# Binder design against an HMA domain-containing protein

The target is an HMA domain-containing protein from Bacillaceae.

Target sequence: MESGVIVVKGMNNQQDADKVLDALLGVWGIGRAEINLKKSEALITYDERMASSHDFEQAVLDSGFGIDFNDSISKDPLNLSKEVNQNEGM

Starting binder sequence: SMERLLEDVRKALEMSEKEFKEFRKEFEKVVKKFEEKAKSEEPKEGRRELRILYKRFKNGLKYRAEELKDPEVREEMKEDMLNYLKEAVNN

In silico complex, binder last:
């Protein structure tokens, strides 16, 4: 079992939280899911044999909400957003 | 619909006729359990359990599509899905 925190953009009321919760519970491998509406956070546990954190992030996106990767970057193994220079680079 | 989901699972996991017959049987038991709950004691919870059941199996195929190209992953997923259904019937 692994744990994760997803910072959800656009989740402003309980109806939004219920949609996000349903999306997370609908991912194969989910254990528990809890929404903290005041912090805009979703807390999950999951079976890492069956799912990765990216599966749950995709489920949130597919349900019509955004994700703030900056506040959750310590859980992203790629860590690309800190070094990103969006100007045309090599 | 249940029939479309069952066919999608069968195709994605390349279930044999024997495997699919057992899977369908166990899936139908869970659906029937949640349908009865929705009709008698806790209508909202029973309907939610049905919605989550279908979504979970559908998303399992969708999000693991690349991993399911591996025969060992397909076999593991068939076992995990069947075990999940058997536990859901008994709980």
């Amino acid at each position: 079992m692994e744990s994760g925190v997803i910072v959800v953009k656009g989740m402003n009321n309980q109806q939004d939280a219920d949609k996000v919760l349903d999306a997370l519970l609908g991912v194969w491998g989910i254990g528990r899911a809890e929404i903290n509406l005041k912090k805009s956070e979703a807390l999950i546990t999951y079976d890492e044999r069956m799912a990765s954190s990216h599966d749950f992030e995709q489920a949130v996106l597919d349900s019509g909400f955004g994700i703030d990767f900056n506040d959750s970057i310590s859980k992203d193994p790629l860590n690309l957003s800190k070094e990103v220079n969006q100007n045309e680079g090599m | 619909s249940m029939e479309r989901l069952l066919e999608d699972v069968r195709k994605a996991l390349e279930m044999s006729e024997k495997e699919f017959k057992e899977f369908r049987k166990e899936f139908e038991k869970v659906v029937k359990k949640f349908e009865e709950k929705a009709k008698s004691e806790e209508p909202k919870e029973g309907r939610r359990e049905l919605r989550i059941l279908y979504k979970r199996f559908k998303n399992g195929l969708k999000y693991r599509a690349e991993e399911l190209k591996d025969p060992e992953v397909r076999e593991e997923m068939k076992e995990d899905m069947l075990n999940y259904l058997k536990e859901a019937v008994n709980n």

Every structure and binding outcome here is computed, not measured.

1. p.Met77Phe in the binder: keep or toss, binding-wise? Keep; predicted binding improves, and this becomes the working design. Both side chains reach from helix 4 to target Trp28, but an aromatic ring probably fits that broad indole better than flexible methionine does.

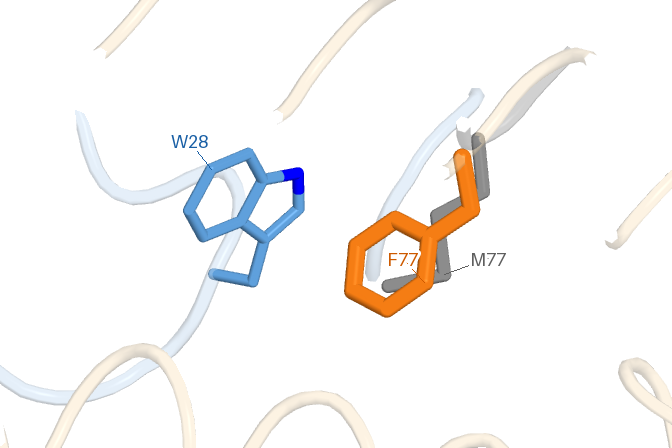
p.Met77Phe beside target Trp28, with the old side chain gray, the new one orange and the target blue. Each close-up shows one of several predicted models, with close polar atoms joined by dashes; the discussion ignores those that don't recur across predictions.

2. Would p.Arg56Gln make a stronger or a weaker binder? Weaker, the prediction says, so it is dropped. On binder helix 3, glutamine keeps the hydrogen bond to target Leu25's backbone but loses a backbone hydrogen bond with target Gly26 and contact with target Trp28. Those losses may explain the decline in this setting.

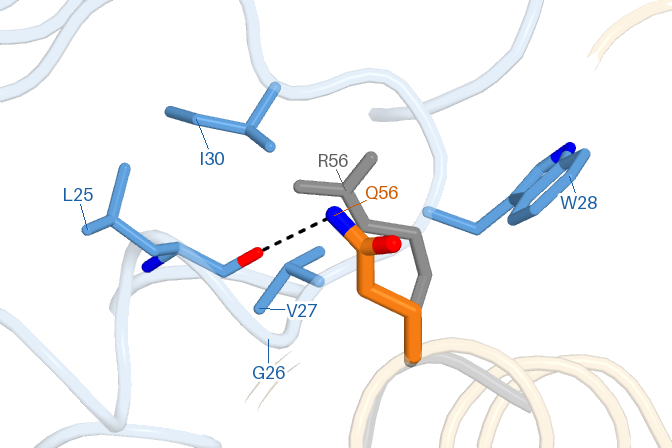
p.Arg56Gln beside target Leu25, Gly26 and Trp28.

3. True or false: p.Leu53Phe with p.Arg56Gln would outperform the working design? True, by a large predicted margin, and both carry forward. Binder Gln56 now lies against target Val27 and Trp28, while binder Phe77, Asp80 and Tyr84 gain contact with target Met50, Arg49 and Gly29, respectively. Only p.Leu53Phe separates this from variant 2. Neither residue at that helix 3 position steadily touches the target, so phenylalanine may act by adjusting the binder's own packing.

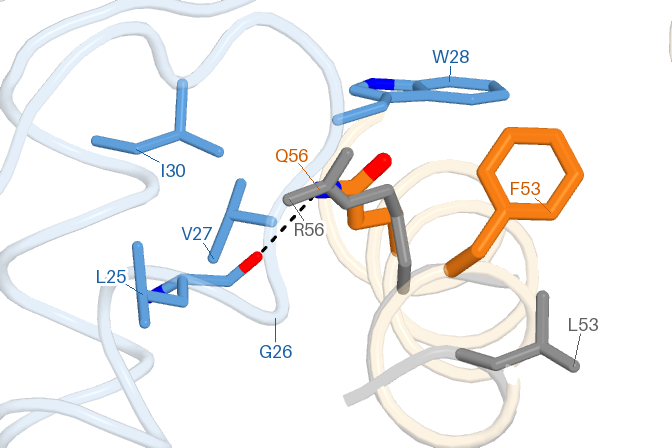
p.Arg56Gln and p.Leu53Phe, with target Leu25, Gly26, Val27 and Trp28.

4. Tighter or looser binding after p.Arg48Ile? Much looser, as modelled, so arginine stays. Binder Arg48, on helix 3, forms a salt bridge with target Asp22. The variant has no reliable bound structure, but a hydrophobic side chain plausibly makes a poor neighbor for that carboxylate.

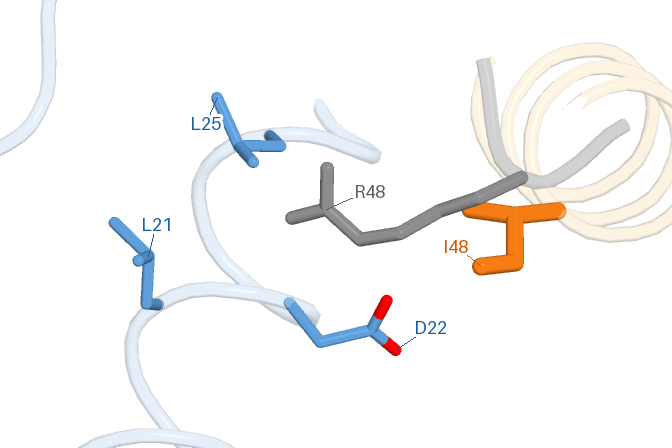
p.Arg48Ile near target Leu21, Asp22 and Leu25.

5. If we swap in p.Ile52Val, does the binder hold on any differently? Yes, its predicted hold weakens greatly, and the change is discarded. Both helix 3 residues touch target Leu25, so the contacts leave the drop unexplained. Valine, one carbon smaller, may fill the space less snugly.

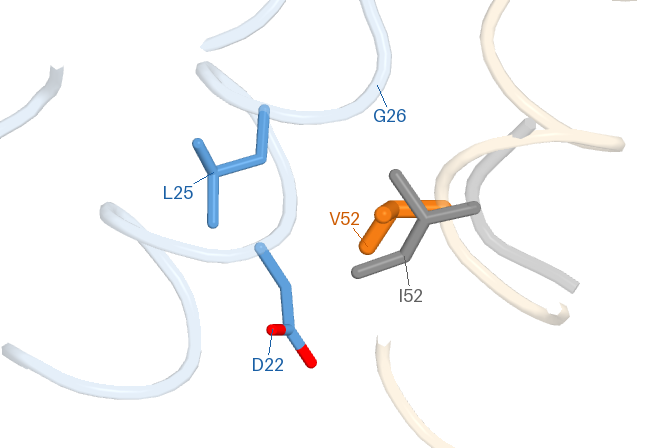
p.Ile52Val near target Asp22, Leu25 and Gly26.

6. The budget covers only variants that improve binding. Does p.Tyr84Ile qualify? It doesn't; predicted binding falls steeply. Tyrosine on binder helix 4 spans target Trp28, Gly29 and Met50, whereas isoleucine reaches only the methionine. Losing the ring's reach apparently outweighs a new salt bridge between binder Arg64 and target Asp55.

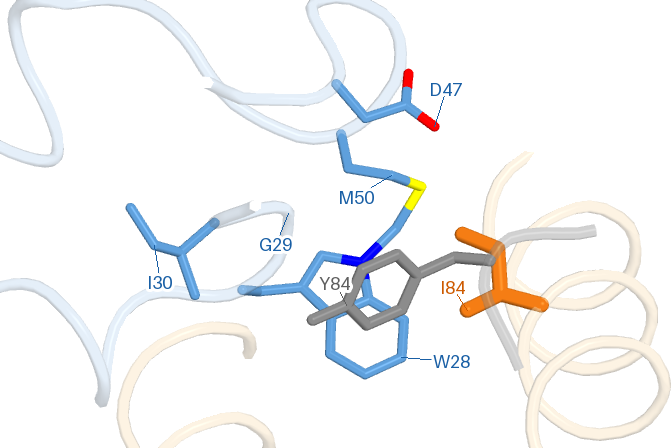
p.Tyr84Ile beside target Trp28, Gly29 and Met50.

7. p.Ile52Leu with p.Tyr84Leu: keep or toss? Toss; computed binding worsens sharply. Binder Leu52 still meets target Leu25, and binder Leu84 keeps target Trp28 and Met50 but not Gly29. Binder Asp80 leaves target Arg49, although binder Lys55 gains a salt bridge to target Asp22. Side-chain shape seems to matter, but neither change can be blamed alone.

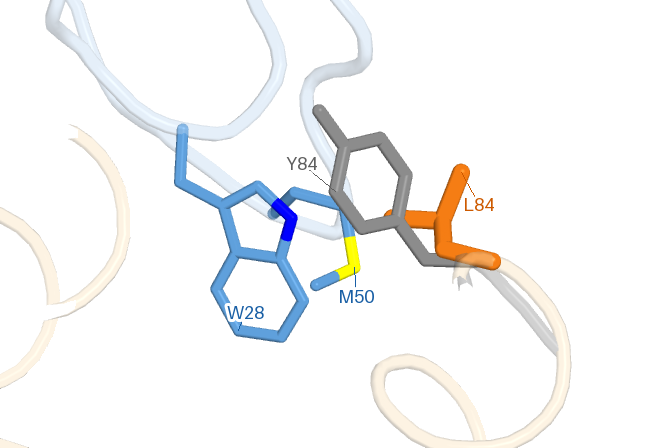
p.Tyr84Leu near target Trp28 and Met50, with the old binder laid onto the new pose.

8. Would p.Asp80Glu, p.Met81Gln and p.Tyr84Leu make a stronger or a weaker candidate? Far weaker by prediction, so none is kept. The original helix 4 residues together cover target Trp28, Gly29, Arg49 and Met50. The variant cannot be placed with confidence; polar glutamine beside target Met50 and the missing tyrosine ring are both possible causes.

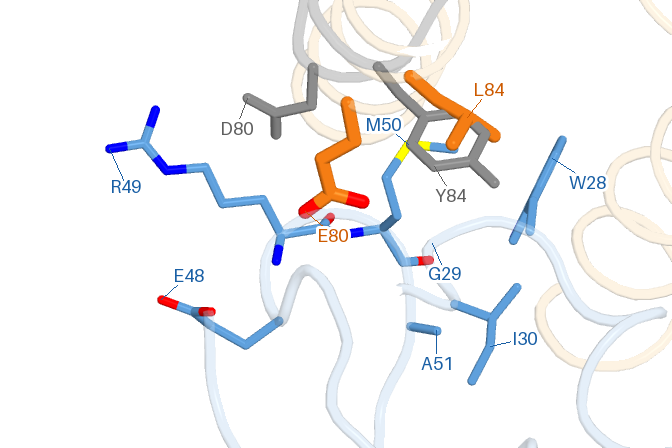
p.Tyr84Leu and p.Asp80Glu near target Trp28, Arg49 and Met50, with the variant laid onto the earlier pose.

9. True or false: p.Gln56Arg with p.Glu67Tyr would beat the working design? False; it is predicted to fall far short and is set aside. Binder Arg56 retains glutamine's contacts, and position 67, also on helix 3, has no steady partner before or after. However, the helix 4 contacts gained in variant 3 disappear, suggesting a shift in fit that either change could cause.

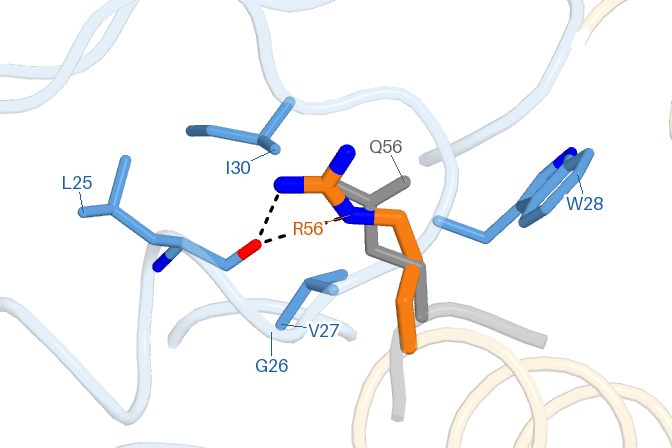
p.Gln56Arg beside target Leu25, Gly26, Val27 and Trp28.

10. Tighter or looser after p.Ile52Leu and p.Tyr63Thr? Much looser in the prediction, so both are rejected. Binder Tyr63, on helix 3, rests against target Asp55, Gln58 and Ala59 and hydrogen-bonds to target Asp62; short threonine maintains none of this. Binder Asn59 also loses its hydrogen bond to target Gly26, and binder Lys62 its salt bridge to target Asp62. These losses probably outweigh gains such as binder Leu52 reaching target Asp22, though either change may contribute.

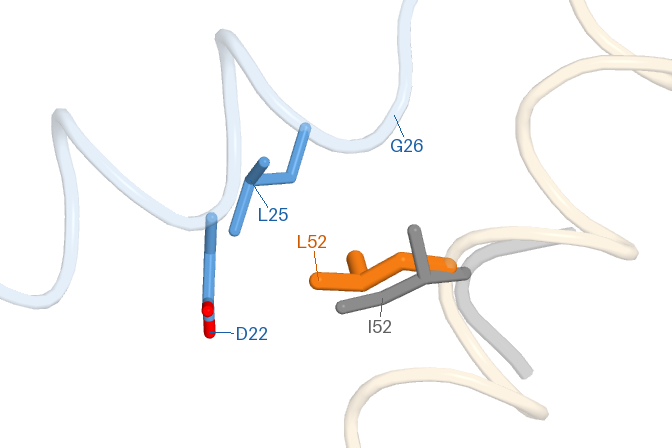
p.Ile52Leu near target Asp22, Leu25 and Gly26.

11. If we swap in p.Lys55Asn, p.Asp80Ala and p.Val89Ala, does the binder's hold change? Yes, it is expected to hold better, and this becomes the working design. On helix 4, binder Ala80 keeps target Arg49 and adds Met50, plausibly suiting that nonpolar neighbor better than aspartate. Binder Asn55 only grazes target Gly26, where lysine rested, and position 89 has no steady contact either way. Binder Arg64 and Leu68 newly reach target Ala51 and Trp28, respectively. The credit belongs to the set.

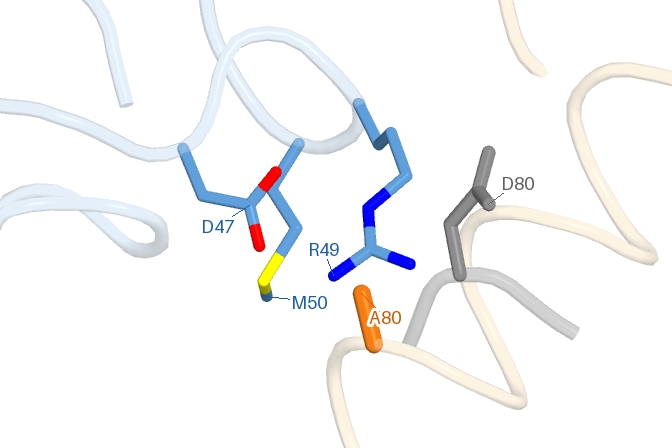
p.Asp80Ala near target Asp47, Arg49 and Met50.

12. On a budget reserved for better binders, does p.Arg48Gln with p.Arg64Lys qualify? It doesn't; predicted binding is about flat. Binder Gln48 merely brushes target Asp22, without a salt bridge. Binder Lys64, on helix 3, keeps target Trp28 but gives up arginine's links to target Met50, Ala51 and Asp55. The contacts do not explain the tie. Read alongside variant 4, it suggests that position 48 needs polarity more than charge.

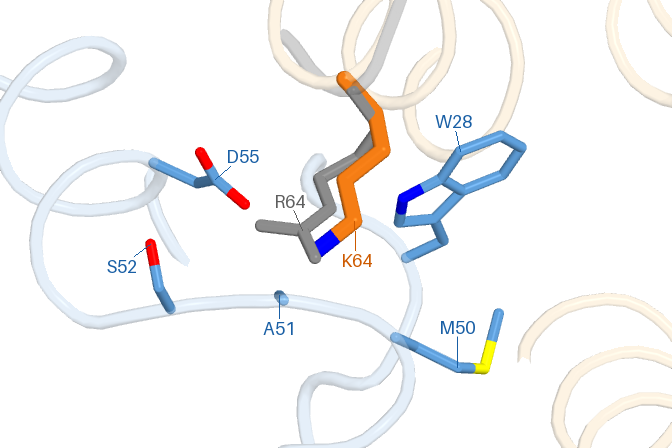
p.Arg64Lys near target Trp28, Met50, Ala51 and Asp55.

13. p.Arg48Phe, p.Asn55Gln and p.Gly60Trp: keep or toss? Toss; modelled binding is far worse, and no dependable complex emerges. Phenylalanine removes a polar partner of target Asp22, while tryptophan adds bulk where binder Gly60, on helix 3, skims target Trp28. Either could hurt, and glutamine's effect is unresolved.

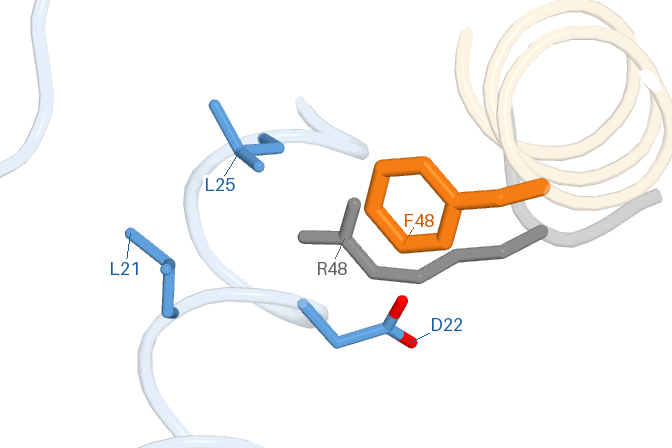
p.Arg48Phe near target Leu21, Asp22 and Leu25.

14. Would p.Phe57Ile be a stronger or a weaker candidate? Weaker, as computed, so phenylalanine stays. Both helix 3 residues touch target Trp28, but neighboring binder Gln56 loses its backbone hydrogen bond with that tryptophan and its contact with target Val27. The ring may help seat this target loop.

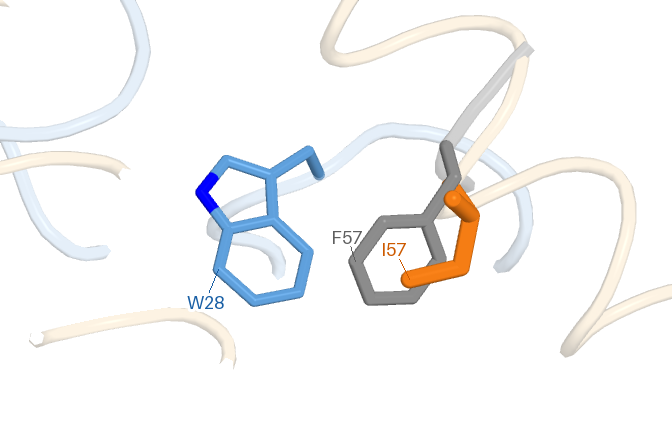
p.Phe57Ile beside target Trp28.

15. True or false: p.Gln56Tyr with p.Phe77Tyr would outperform the working design? False; predicted binding is far poorer, and neither is adopted. Binder Gln56 fits closely along target Leu25 to Trp28, and binder Phe77 meets target Trp28 and Met50. Without a trustworthy variant structure, crowding at 56 and a buried hydroxyl at 77 remain guesses.

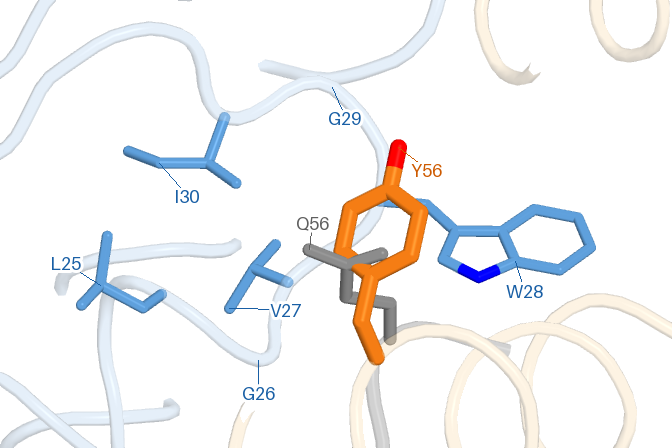
p.Gln56Tyr beside target Leu25 through Ile30.

16. Tighter or looser after p.Gly60Ile, p.Met81Phe and p.Tyr84Phe? Much looser, by prediction, so the working design stands. Beforehand, binder Met81 meets target Met50, while binder Gly60 and Tyr84 only graze target Trp28 and Ile30, respectively. All the replacements press against target Trp28, yet binder Gln56 loses the same contacts as in variant 14. Their combined bulk may displace the loop.

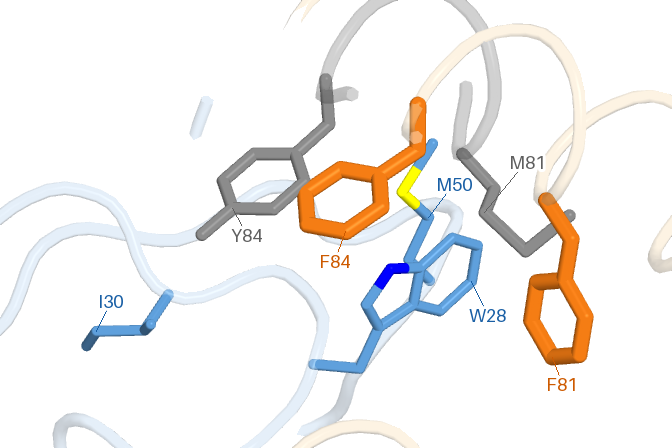
p.Tyr84Phe and p.Met81Phe near target Trp28, Ile30 and Met50.

17. If we swap in p.Ile52Phe, p.Arg64Trp and p.Tyr84Leu, does the binder hold on differently? Yes, its predicted hold is far weaker, and the set is discarded. No convincing complex is found. Tryptophan cannot reproduce binder Arg64's salt bridge with target Asp55, and phenylalanine may crowd target Leu25, but these effects cannot be separated from losing binder Tyr84.

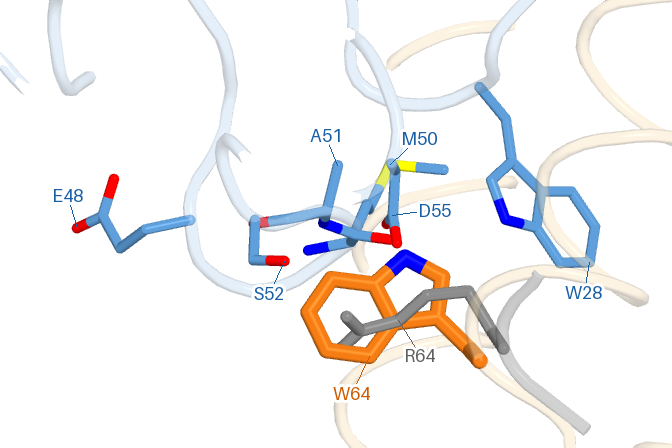
p.Arg64Trp near target Trp28, Met50 and Asp55, with the variant laid onto the earlier pose.

The best design is variant 11, predicted to bind far better than the start, with a confidently modelled interface. It carries p.Leu53Phe, p.Lys55Asn, p.Arg56Gln, p.Met77Phe, p.Asp80Ala and p.Val89Ala.

Final binder sequence: SMERLLEDVRKALEMSEKEFKEFRKEFEKVVKKFEEKAKSEEPKEGRRELRIFYNQFKNGLKYRAEELKDPEVREEFKEAMLNYLKEAANN

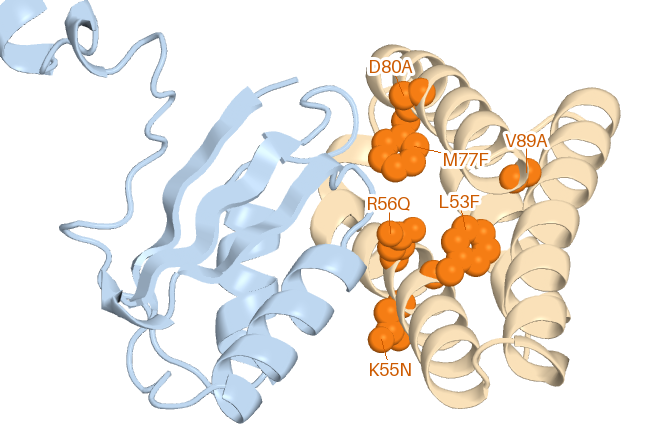
The final complex, with the target pale blue, the binder pale orange and side chains that differ from the start as orange spheres.

The predictions favor a fitted hydrophobic surface around target Trp28 and Met50, built from binder Phe57, Leu61, Leu68, Phe77, Ala80 and Met81. Phenylalanine is preferred at binder positions 57 and 77 and, apparently indirectly, at 53. With Phe53 present, binder Gln56 follows the target loop, hydrogen-bonding to its backbone alongside binder Asn59.

Around this core, they favor binder Ile52 against target Leu25, binder Tyr63 reaching target Asp62, and tyrosine at binder position 84, despite its light final contact. Binder Arg48 and Arg51 pair with target Asp22, binder Lys62 with target Asp62, and binder Arg64 with target Asp55, although glutamine at 48 with lysine at 64 is tolerated.

In the binder, the predictions argue against a hydrophobic residue at 48, a smaller one at 52, and aliphatic replacements at 57 or 84. Less certainly, because those changes come in combinations, they also discourage bulk at 60 and a short side chain at 63.